Designing a nanobody against a cyanobacterial FHA domain protein

Target, an FHA domain protein from Cyanobacteriota: MLNLPPSNNSGDRALQFLKSYPAISRSLLLDCGHDIDKISTLVEPILEAPKRCAASYYIQAVTTGRTAFLTTNLPSPNQAQLTAIASTWLIGRSRNCAIEFPHPSVSRCHAVIGHSPSEGFYLMDVGSSNGTFLNGEQLPVLERRSLEDGNSIAFSHLPVEFFVVSMKDGFTDWGETTCAG

Starting nanobody: QVQLVETGGGLVQTGGSLRLSCKASGRTSNTYMYGWFRQAPGKERDFVAKIKVISGSTTYADSVKGRFTISRDNASNMVYLLMNNLKPEDTAVYYCAARSRGPYYGGYISFKDYWGQGTQVTVSS

Structures and binding changes here are a model's predictions, not observations. Numbering runs sequentially along each chain, without an antibody scheme.

The target site combines a helical stretch, Ile36 to Pro45, a strand around Ser166, and a loop bearing Asp173 and Trp174. The binder's CDR2 meets target Asp37, its CDR3 pairs with the strand, and framework and CDR residues together surround target Trp174. Each variant changes the template, meaning the best binder so far.

1. Swap in leucine in place of Tyr104 and the nanobody is predicted to bind more strongly. Both side chains rest on target Pro45, which binder Ile109 now stops touching. A compact aliphatic group may suit the proline ring, though the contacts show no clear gain. This variant becomes the template.

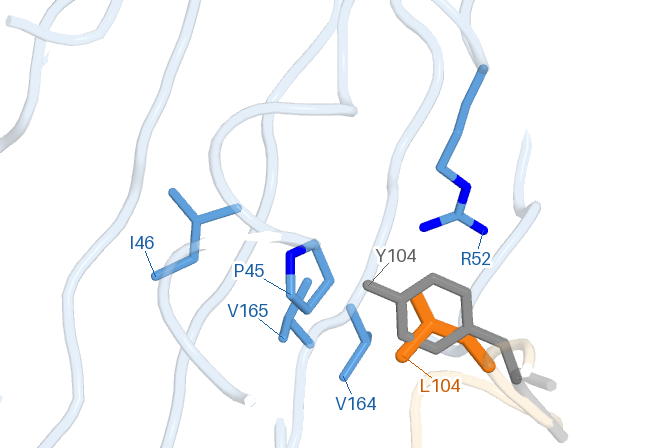
Leucine in place of Tyr104 near target Pro45, with the old side chain gray, the new one orange and target residues blue. Dashes in these pictures mark polar contacts in a single prediction; the description keeps to bonds found in a majority of the models.

2. Serine in place of Tyr32, glutamine in place of Met33 and proline in place of Ile109 are classed together as strongly affinity-reducing in the model. Ser32 loses tyrosine's hydrogen bond to target Asp173, although Gln33 makes one. Pro109 gives up packing on target Leu42, Val165 and Met167 and, lacking an amide hydrogen, the backbone bond to Ser166.

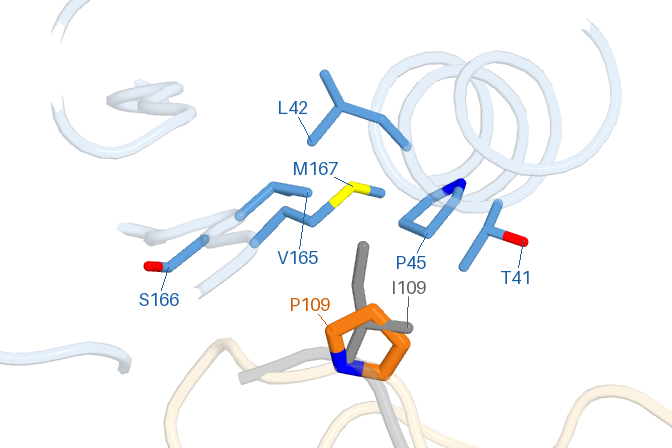
Proline in place of Ile109, with target Thr41, Leu42 and Ser166.

3. Serine in place of Tyr32, asparagine in place of Arg101 and histidine in place of Tyr108 likely disfavor complex formation. Position 32 again loses target Asp173, Asn101 no longer reaches target Pro45, and His108 only grazes target Ser166. The smaller side chains probably cover too little surface.

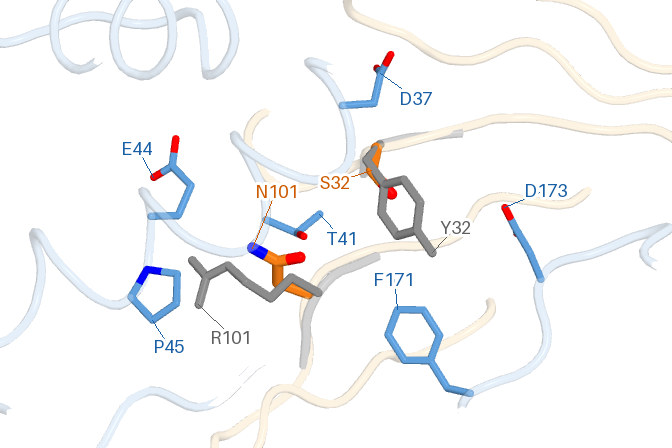
Asparagine in place of Arg101 and serine in place of Tyr32, with target Thr41, Pro45 and Asp173.

4. With asparagine in place of Ser29, histidine in place of Ile54 and threonine in place of Ile109, the modelled interface is much less stable. Asn29 loses a backbone bond to target Ser10. His54 gains hydrogen bonds but leaves target Ile36; Thr109 keeps its bond to target Ser166 but sheds its hydrophobic packing. New polar contacts apparently cannot repay these losses.

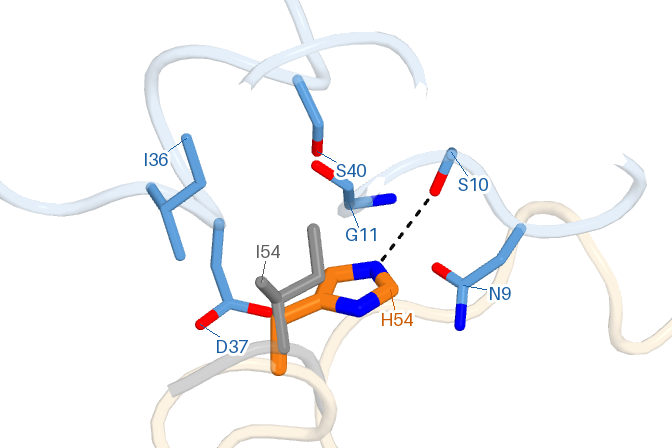
Histidine in place of Ile54, with target Asn9, Ser10 and Ile36.

5. For glycine in place of Met33, arginine in place of Gly106 and proline in place of Phe111, the computed call is far worse. No reliable bound arrangement emerges, so new contacts cannot be read. Removing methionine from target Asp173 and Trp174, and phenylalanine from target Thr41 and Phe171, plausibly strips away support.

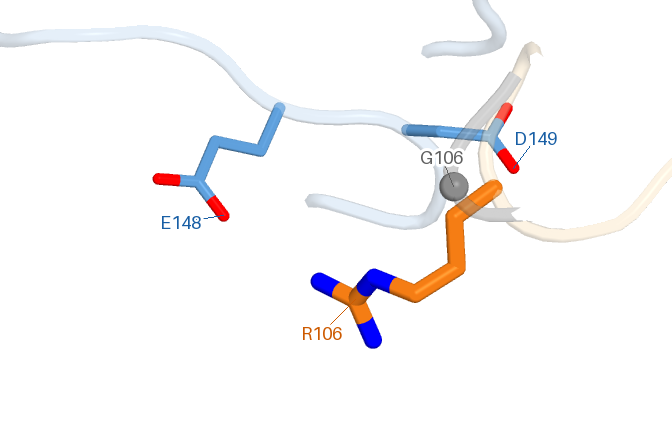
Arginine in place of Gly106, overlaid on the template's pose, near target Glu148 and Asp149.

6. Against the template, a variant with tyrosine in place of Gly35, proline in place of Val53 and leucine in place of Ser55 is predicted to bind far more weakly. Positions 53 and 55 lose their hydrogen bonds to target Asp37, whose carboxylate needs donors. Tyr35 reaches target Asp173 and Trp174 but may crowd binder Tyr32 and Met33, which both lose contacts.

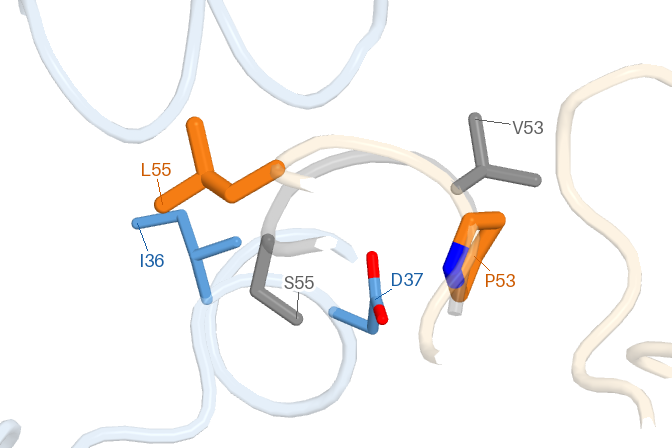
Leucine in place of Ser55 and proline in place of Val53, with target Ile36 and Asp37.

7. Put arginine in place of Ile54, tyrosine in place of Leu104 and asparagine in place of Gly107, and expected binding is much weaker. The model cannot place this binder confidently. Since the starting design accommodates Tyr104, suspicion falls on the charge introduced beside target Ile36, or the side chain added where glycine bonds to target Asp149 and Ser166.

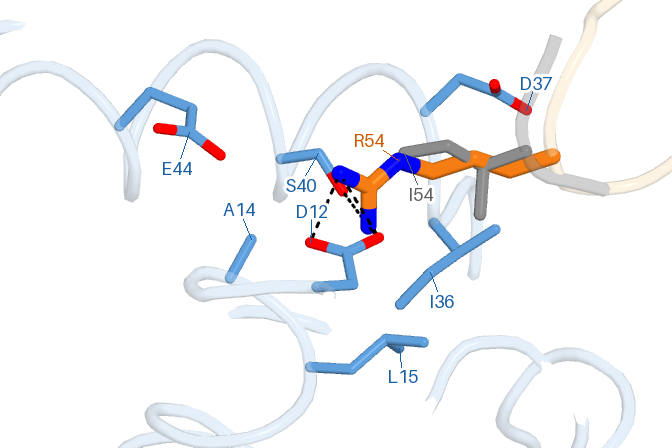
Arginine in place of Ile54, with target Leu15, Ile36 and Asp37.

8. Leucine in place of Ile54, leucine in place of Gly102 and proline in place of Phe111 earn a predicted classification of affinity-reducing. Leu54 keeps isoleucine's contacts, and position 102 still has no steady partner. Pro111 loses target Thr41, CDR3 rearranges its hydrogen bonds, and binder Val53 releases target Asp37. No single cause stands out.

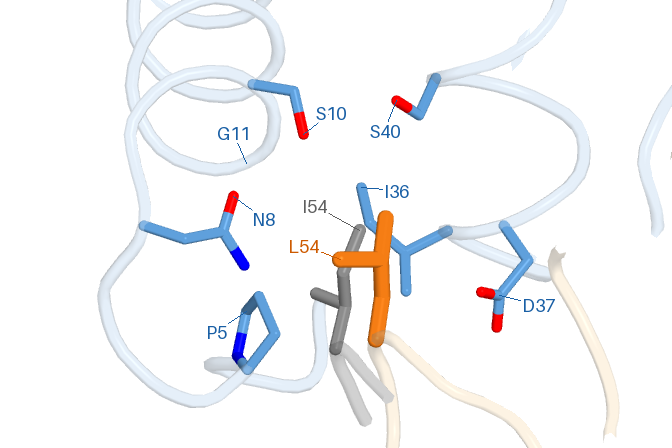
Leucine in place of Ile54, with target Gly11, Ile36 and Asp37.

9. Leucine in place of Met33, tyrosine in place of Arg99 and lysine in place of Arg101 likely hinder complex formation. Leu33 preserves its packing, but Lys101 loses target Pro45. Neutral Tyr99 cannot form arginine's salt bridge with target Asp173, and binder Lys52 loses its own as Lys50 gains one. Weaker charge pairing may contribute.

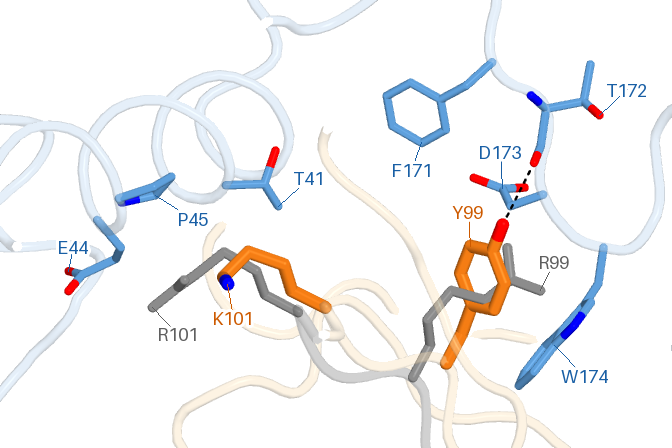
Tyrosine in place of Arg99 and lysine in place of Arg101, with target Thr41, Asp173 and Trp174.

10. After valine in place of Tyr32, histidine in place of Lys52 and leucine in place of Arg101, the interface is predicted to be far less stable. Val32 cannot hydrogen-bond to target Asp173, and His52, short and mostly neutral, loses the salt bridges to target Asp35 and Asp173. Leu101 trades target Pro45 for Glu44. The acidic patch seems poorly served.

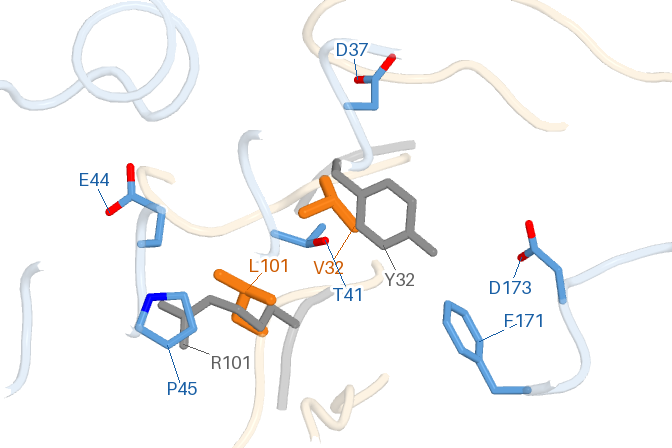
Leucine in place of Arg101 and valine in place of Tyr32, with target Thr41, Glu44 and Asp173.

11. For serine in place of Gly35, methionine in place of Ile54 and tryptophan in place of Phe111, the model's call is worse. Ser35 touches target Trp174, Met54 exchanges target Gly11 for Leu15 and Ser40, and Trp111 keeps phenylalanine's partners. Binder Lys50 and Asp113 each lose a contact with target Trp174, so the added bulk may disturb its seating.

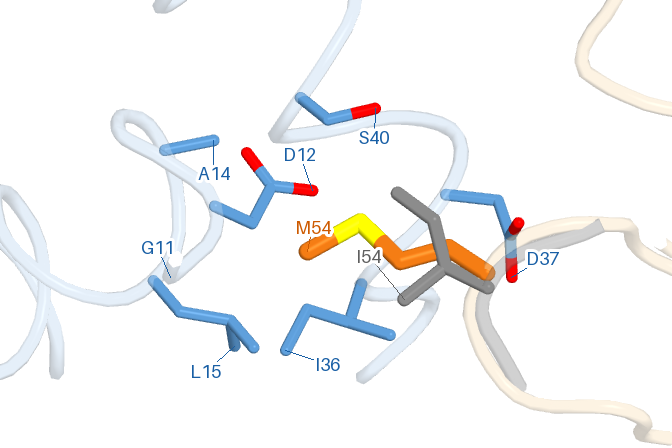
Methionine in place of Ile54, with target Leu15, Ile36 and Ser40.

12. Compared with the template, a variant with arginine in place of Lys50, isoleucine in place of Arg101 and glutamate in place of Tyr108 is expected to bind tighter. Arg50 keeps its hold on target Trp174 but loses the salt bridge to Glu176. Ile101 lies on target Thr41 and Glu44. Glu108 sits against target Lys168, a plausible charge match, though no change is tested alone. All three enter the template.

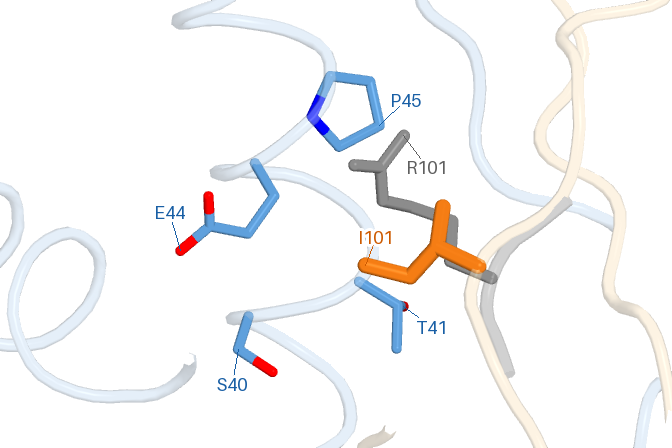
Isoleucine in place of Arg101, with target Thr41, Glu44 and Pro45.

13. Introduce valine in place of Ala98, arginine in place of Ile101 and methionine in place of Phe111, and the model gives a stronger binder. Val98, like alanine, scarcely meets target Trp174, while Met111 keeps target Phe171 but leaves Thr41. The restored Arg101 regains target Pro45 and forms a salt bridge with Glu48, and binder Arg50 gains one with target Asp173. These charge pairs may explain the gain. This becomes the template.

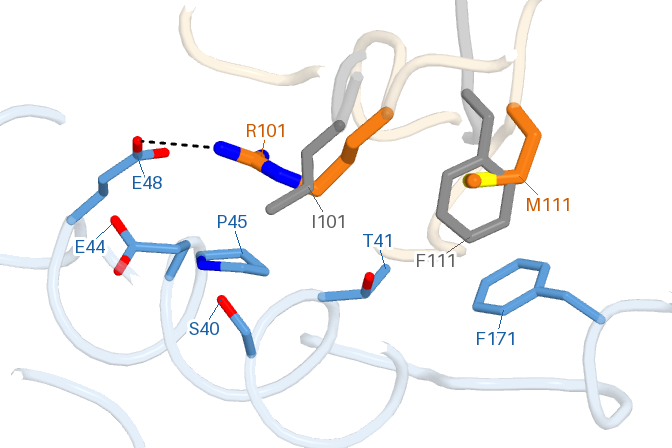
Arginine in place of Ile101 and methionine in place of Phe111, with target Pro45, Glu48 and Phe171.

14. Lysine in place of Arg50, asparagine in place of Val98 and tyrosine in place of Ile109 are computed to be strongly affinity-reducing. Positions 50 and 98 keep their contacts. Tyr109 adds hydrogen bonds but loses target Pro45 and Val165, and binder Arg101 loses target Glu48. The large ring may fit poorly between helix and strand.

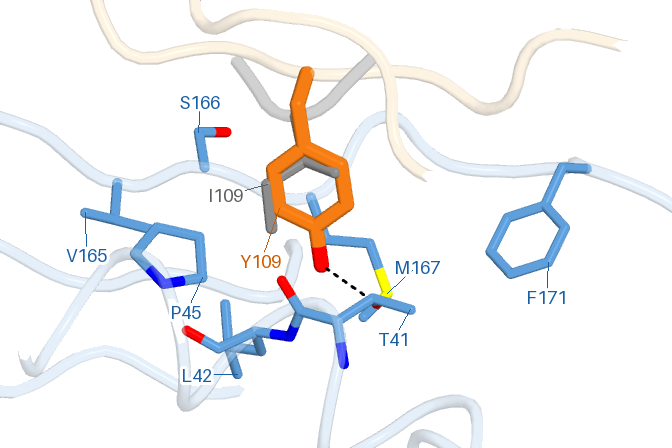
Tyrosine in place of Ile109, with target Thr41, Leu42 and Val165.

15. Tyrosine in place of Lys52, tyrosine in place of Gly107 and aspartate in place of Glu108 likely disfavor complex formation heavily. Tyr52 reduces the salt bridges with target Asp35 and Asp173 to hydrogen bonds. Tyr107 loses the backbone bonds to target Asp149 and Ser166. The shorter Asp108 loses the salt bridge that glutamate makes with target Lys168 in the template.

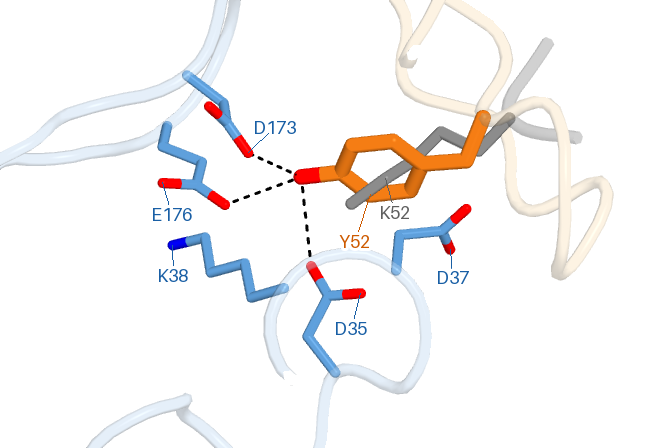
Tyrosine in place of Lys52, with target Asp35, Asp37 and Asp173.

16. With leucine in place of Thr59, tyrosine in place of Gly106 and methionine in place of Ile109, the modelled interface is much less stable. Leu59 extends onto target Glu176, Tyr106 hardly engages, and Met109 trades packing on target Val165 and Ser166 for Phe171. Binder Arg50 loses its bonds to target Asp173 and Trp174 and pairs with Glu176, suggesting a shifted grip on that loop.

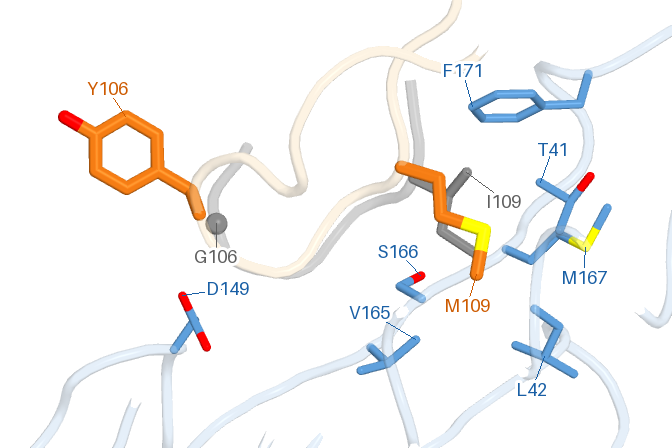
Methionine in place of Ile109 and tyrosine in place of Gly106, with target Asp149, Val165 and Phe171.

The best design is variant 13, confidently modelled and predicted to bind far better than the start. It carries Arg50, Val98, Leu104, Glu108 and Met111: QVQLVETGGGLVQTGGSLRLSCKASGRTSNTYMYGWFRQAPGKERDFVARIKVISGSTTYADSVKGRFTISRDNASNMVYLLMNNLKPEDTAVYYCAVRSRGPLYGGEISMKDYWGQGTQVTVSS

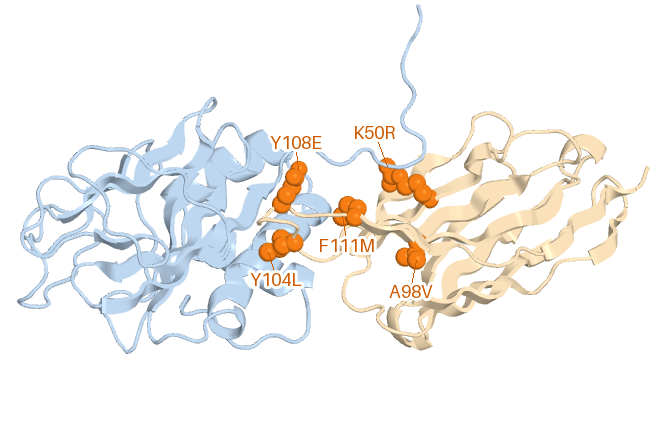
The final complex, target pale blue and binder pale orange, with side chains that differ from the start as orange spheres.

Only Leu104 is tested alone, so the other preferences are inferences. The predictions favor positive binder residues facing the target's acids: Lys52 at Asp35 and Asp173, Arg50 at Asp173, and Arg101 at Glu48. They favor hydrogen-bond donors too, with binder Tyr32 at target Asp173 and Ser55 and the CDR2 backbone at target Asp37. Target Lys168 suits a glutamate at 108.

For packing, they favor binder Ile109 between helix and strand, Ile54 against target Ile36, Leu104 on target Pro45, and Met111 on target Phe171. Binder Met33, Phe37, Phe47 and Arg99 enclose target Trp174, while Gly107 and Ile109 pair with the backbone of target Ser166.

They disfavor variants that replace either isoleucine, enlarge Gly107, neutralize Lys52, shrink Tyr32, or put proline into the contact loops.